# Side-chain swaps in a minibinder against an HPt domain

The target was a Bacteroidota protein containing a histidine phosphotransfer (HPt) domain. The site was a largely helical surface with a loop running across one side, mixing hydrophobic and charged residues.

Target sequence: MVDRNNFRETYQIFDQDVIIEIINIYIDEYPEKLEKLARNIQERDLKSLRFNVHNLKGVLSNFSAPEAFEMIRNFEKMVVDLLEGNIQDLDETVFENQLSEIKTAVIKVGEELKTIKQEMEKGEFNFHPNG

Starting minibinder, 85 residues: DEEEIARKLRELLEEAAAIEQSLSSLNSREKRLIRRMARQVRDAARSVLDNVSHGRESQSEAIDILEKLKRSVDIVRWLIDFLSN

All structures and binding outcomes here were predicted by computation, and none was measured. Each design made one or two swaps in the binder and was compared with the baseline, the best design up to that point.

## Around the target loop

K68L, in binder helix 3, was predicted to improve binding and became the baseline. Lysine had lain against target Q12, whereas leucine also reached T10 and I13. A nonpolar side chain probably covered this patch better, even though binder R71 lost its salt bridge to target E9.

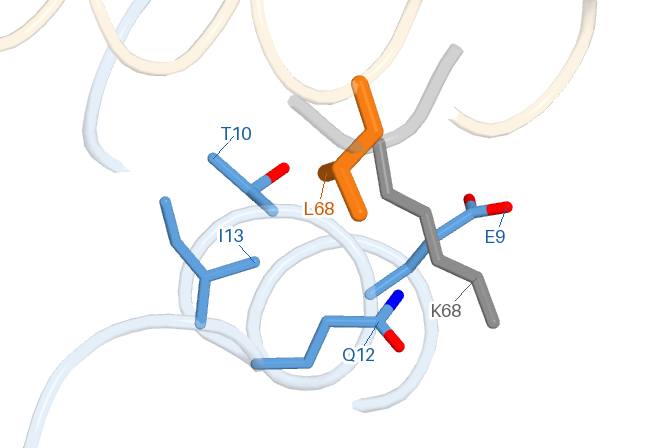
K68L beside target E9, T10, Q12 and I13, with the old side chain in gray, the new one in orange and target residues in blue. These views use one predicted model apiece and draw its polar contacts as dashes; the discussion ignores those that don't recur across predictions.

Q40N/N85Q ranked higher, and both swaps were carried forward. In helix 2, the shorter N40 kept glutamine's hydrogen bonds to the side chain and backbone of target D15. At the binder's tip, Q85 gave up backbone hydrogen bonds to target K33 and K36. These contacts did not explain the gain, and neither swap could be credited alone.

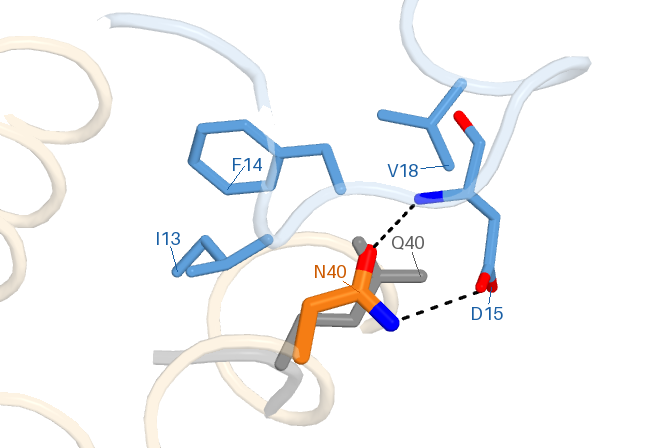
Q40N with target I13, F14, D15 and V18.

V41I was predicted to be neutral and was not kept. Isoleucine added target F14 to valine's contact with I13, but binder V76 lost touch with F14, so the changes may have cancelled.

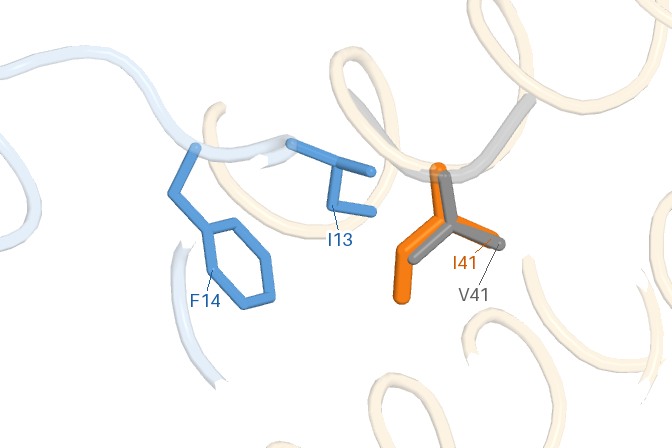
V41I with target I13 and F14.

## The binder's C-terminal end and the loop's flanks

W78F brought a predicted loss. Tryptophan in helix 3 had rested against target V59, N62 and F63, while phenylalanine touched G58 and no longer reached F63. The smaller ring probably filled this surface less well.

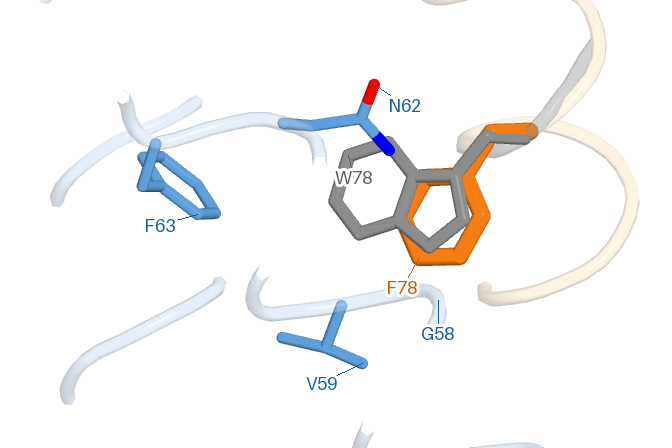
W78F with target G58, V59, N62 and F63.

Q85I ranked lower too. Glutamine had only grazed target K33 and N55, and isoleucine leaned on F51 instead. A polar residue may suit this chain end better, though the contacts gave little explanation.

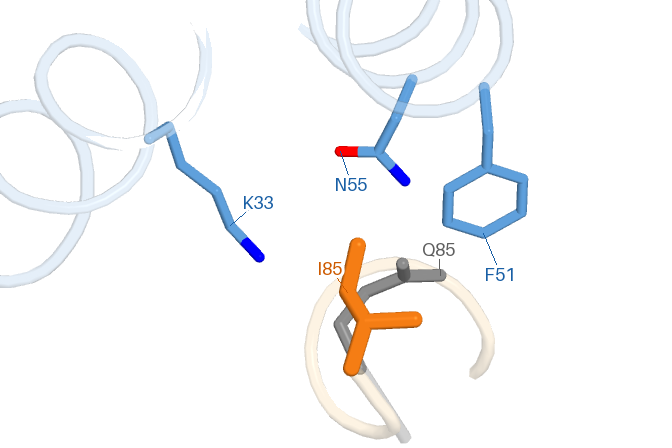
Q85I with target K33, F51 and N55.

L33Y/N40I was predicted to impair binding severely. Y33 lost leucine's contact with target V18. I40 lay against target I13 and F14, but its hydrocarbon side chain could not replace the hydrogen bonds to D15. Binder V41 and L69 also slipped off target I13. Losing the polar anchor was a plausible cause, although the tyrosine may have contributed.

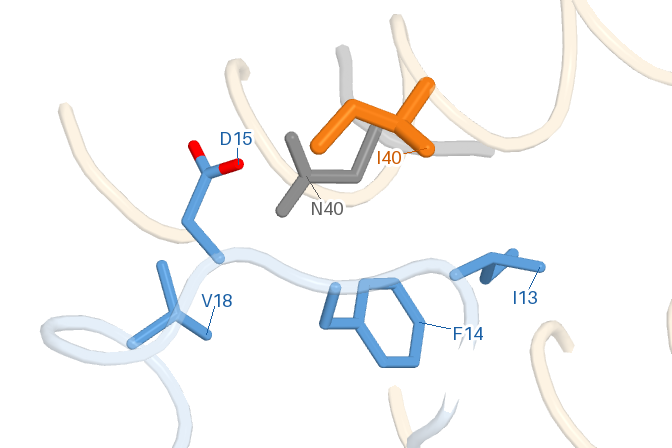
N40I with target I13, F14, D15 and V18.

For A44D/R71N, the prediction was deleterious. A44 had nestled against target I13, which aspartate scarcely reached, and N71 lost arginine's faint contact with target T10. A charge beside the hydrophobic I13 may have been costly, but the swaps were not separated.

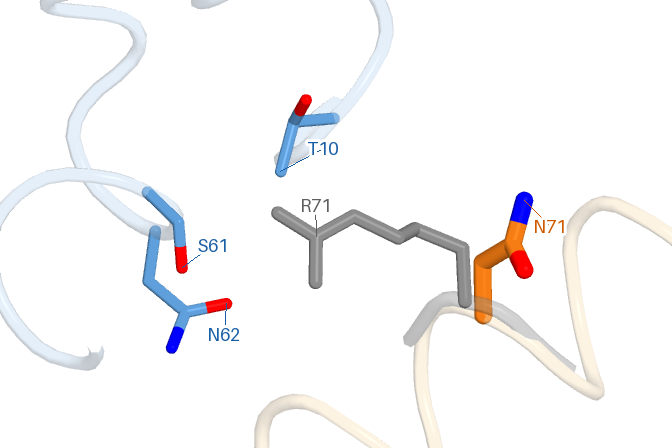
R71N with target T10, S61 and N62.

W78N/Q85N ranked level with the baseline, which stayed in place. N78 traded tryptophan's broad contact for hydrogen bonds to target S61, N62 and the G58 backbone. N85 regained its backbone hydrogen bonds to target K33 and K36. Together, these polar contacts may have offset the missing ring.

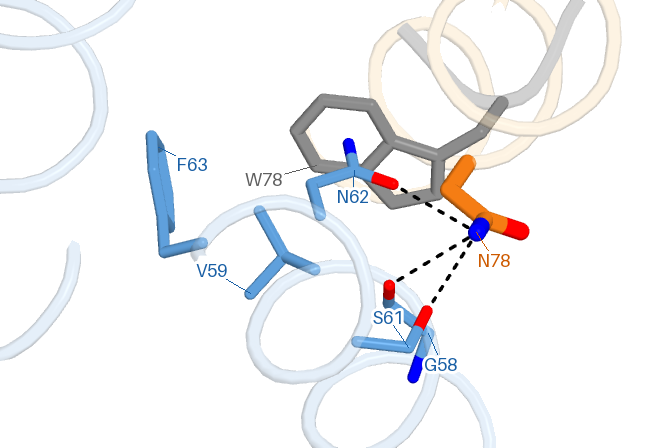
W78N with target G58, V59, S61, N62 and F63.

## The charged rim and the hydrophobic surface beside it

R36N, in helix 2, was predicted to be neutral and was set aside. Arginine had formed salt bridges with target D15 and D17, while asparagine merely brushed V18. Exposed salt bridges compete with water, which may be why these were dispensable.

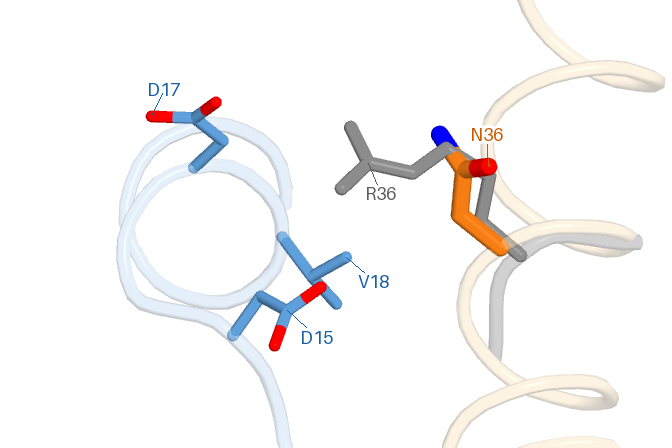
R36N with target D15, D17 and V18.

F82W likewise left predicted binding about the same and was not adopted. Near the end of helix 3, tryptophan kept contact with target E29, K33 and V59, and exchanged I25 for Y26 and F63. Extra aromatic bulk apparently offered no net benefit.

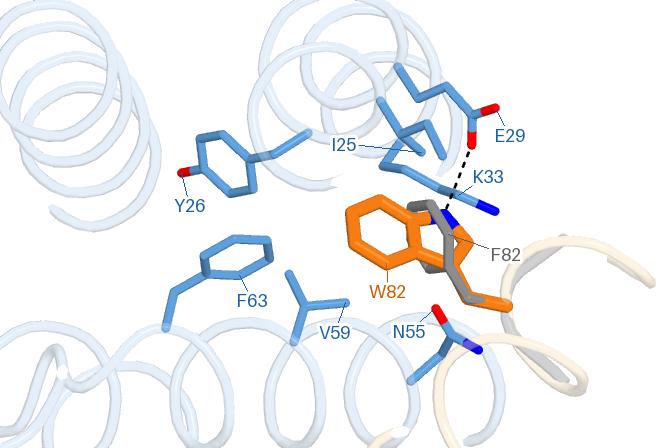
F82W with target I25, Y26, E29, K33, N55, V59 and F63.

L83K produced a large predicted loss. Leucine had covered target I25, whereas lysine formed a salt bridge with E29. The new ion pair was probably poor compensation for the hydrophobic contact.

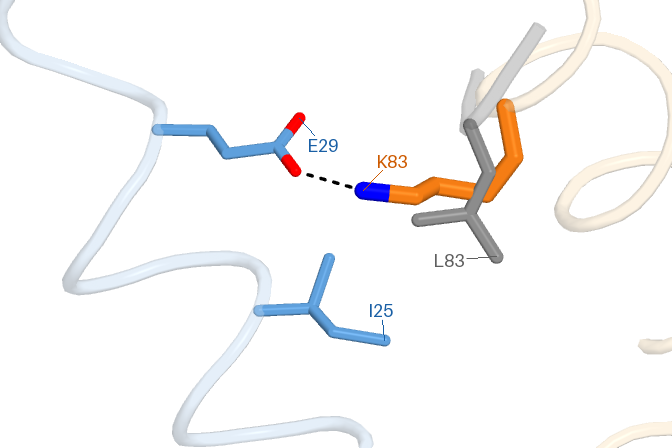
L83K with target I25 and E29.

R29K/V76D ranked far lower. K29 failed to keep arginine's salt bridge to target E21, and D76 put a carboxylate where valine had met target F14. Binder N40 also lost its hydrogen bonds to target D15. Charge beside an aromatic ring was a likely burden, though either swap could have mattered.

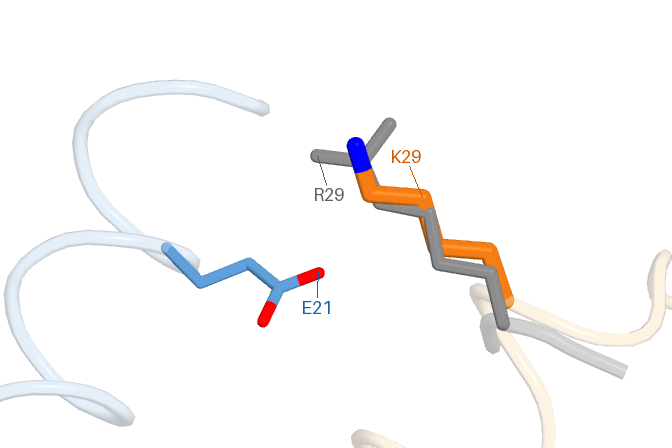
R29K with target E21.

V76F/L79W was predicted to be strongly deleterious. F76 still met target F14, and W79 spread across target I22, I25, Y26, V59 and F63, where leucine had made only light contact. However, binder M37, S72 and W78 lost contacts with target V18, I13 and V59, respectively. The larger rings may have crowded their neighbours out of position.

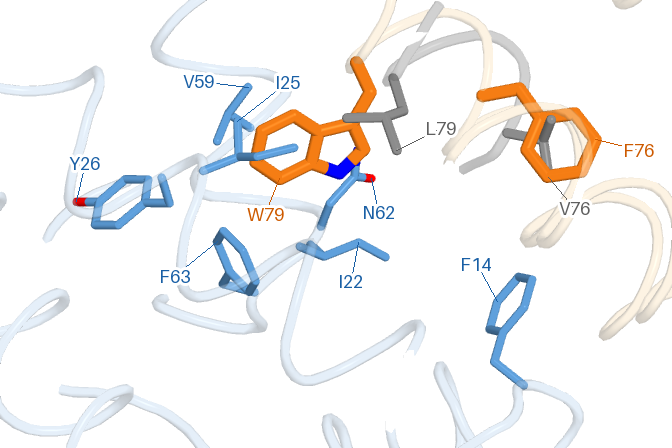
V76F/L79W with target F14, I22, I25, Y26, V59, N62 and F63.

R36K/F82E gave a predicted gain and became the new baseline. K36 kept the salt bridge to target D17 but not to D15. E82 replaced phenylalanine's nonpolar contacts with a salt bridge to target K33 and a hydrogen bond to N55. Since position 36 had tolerated asparagine, glutamate was the likelier contributor, but it was never tested alone.

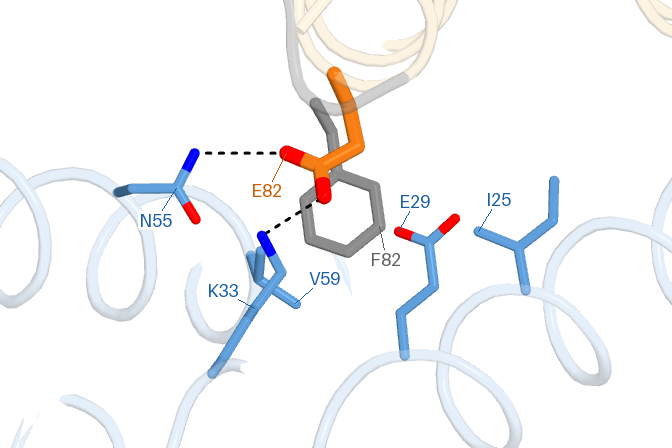
F82E with target I25, E29, K33, N55 and V59.

## The periphery and the middle of helix 2

D64H/W78N was predicted to impair binding. H64 made a hydrogen bond to target E9, where aspartate had had no stable contact. N78 again bonded to target S61 and N62 in place of tryptophan's contacts, and binder E82 lost its salt bridge to target K33. Unlike the earlier N78 design, this one had E82 and lacked N85, so the cost of removing the ring may depend on its surroundings.

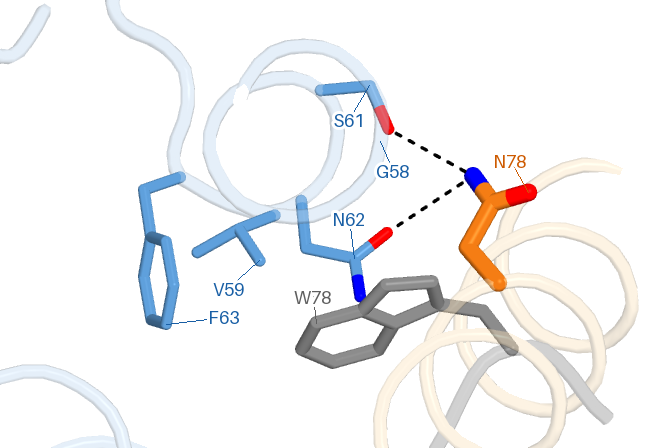
W78N with target G58, V59, S61, N62 and F63.

E14R/D64H ranked alongside the baseline and was not retained. Binder position 14, in helix 1, stayed clear of the target, and H64 again bonded to target E9. That bond seemed to add little, which also pointed to W78N as the cause of the preceding loss.

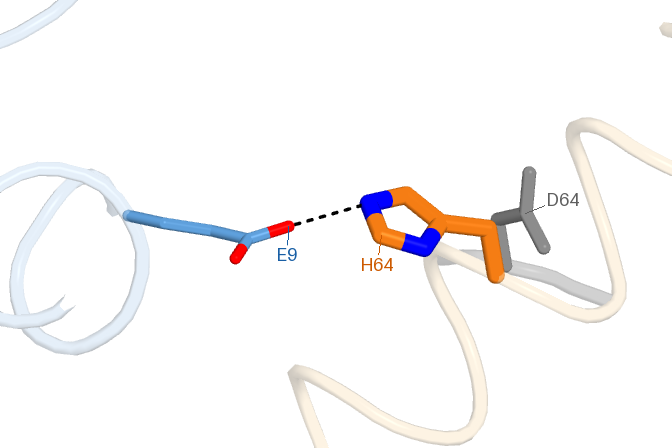
D64H with target E9.

With E30Y/M37G, the design ranked lower. Binder position 30 had no lasting target contact as either residue. M37 had spanned target F14, V18 and I22, a patch that glycine left largely uncovered. Removing that side chain, perhaps while loosening the helix, was the likelier cause.

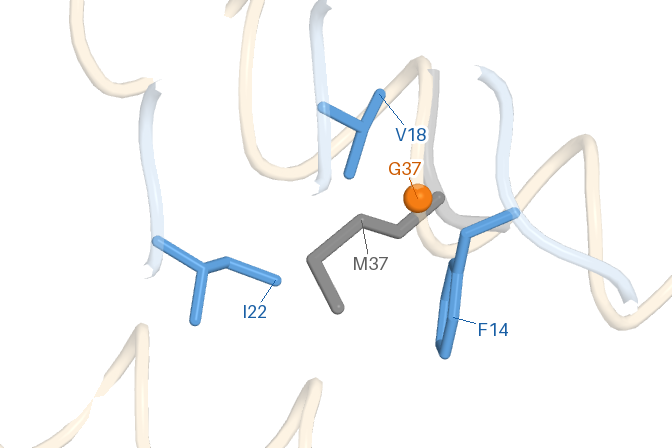
M37G with target F14, V18 and I22.

## What this target wants from a binder

The best design overall carried R36K/Q40N/K68L/F82E/N85Q. It ranked far higher than the start, and its interface was predicted with confidence.

Its sequence: DEEEIARKLRELLEEAAAIEQSLSSLNSREKRLIRKMARNVRDAARSVLDNVSHGRESQSEAIDILELLKRSVDIVRWLIDELSQ

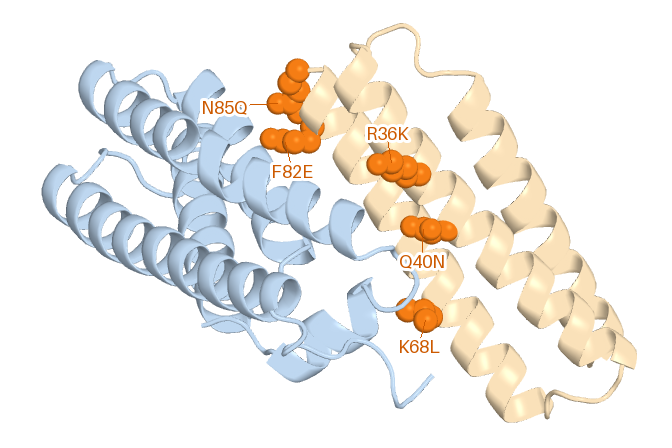
The final complex, with the target in pale blue, the binder in pale orange and side chains that differ from the start as orange spheres.

The predictions favored nonpolar cover for target I13, F14, V18 and I22, supplied by binder L33, M37, V41, A44, L68, L69, V76 and L79. Leucine was preferred to lysine at binder positions 68 and 83. At position 78, tryptophan was the most dependable choice against target V59, N62 and F63, with asparagine tolerated in only one setting.

Around this core, the favored design placed an amide at binder position 40 for target D15, an arginine at 29 for target E21, and a glutamate at 82 for target K33 and N55. Support for each came from paired swaps. Binder position 36 was permissive, and the chain end did better with glutamine than with isoleucine.

The predictions argued against charges beside the hydrophobic patch, stripping the side chain from binder position 37, and enlarging positions 76 and 79 together. A new contact was no guarantee of a predicted gain, especially when it displaced an existing one.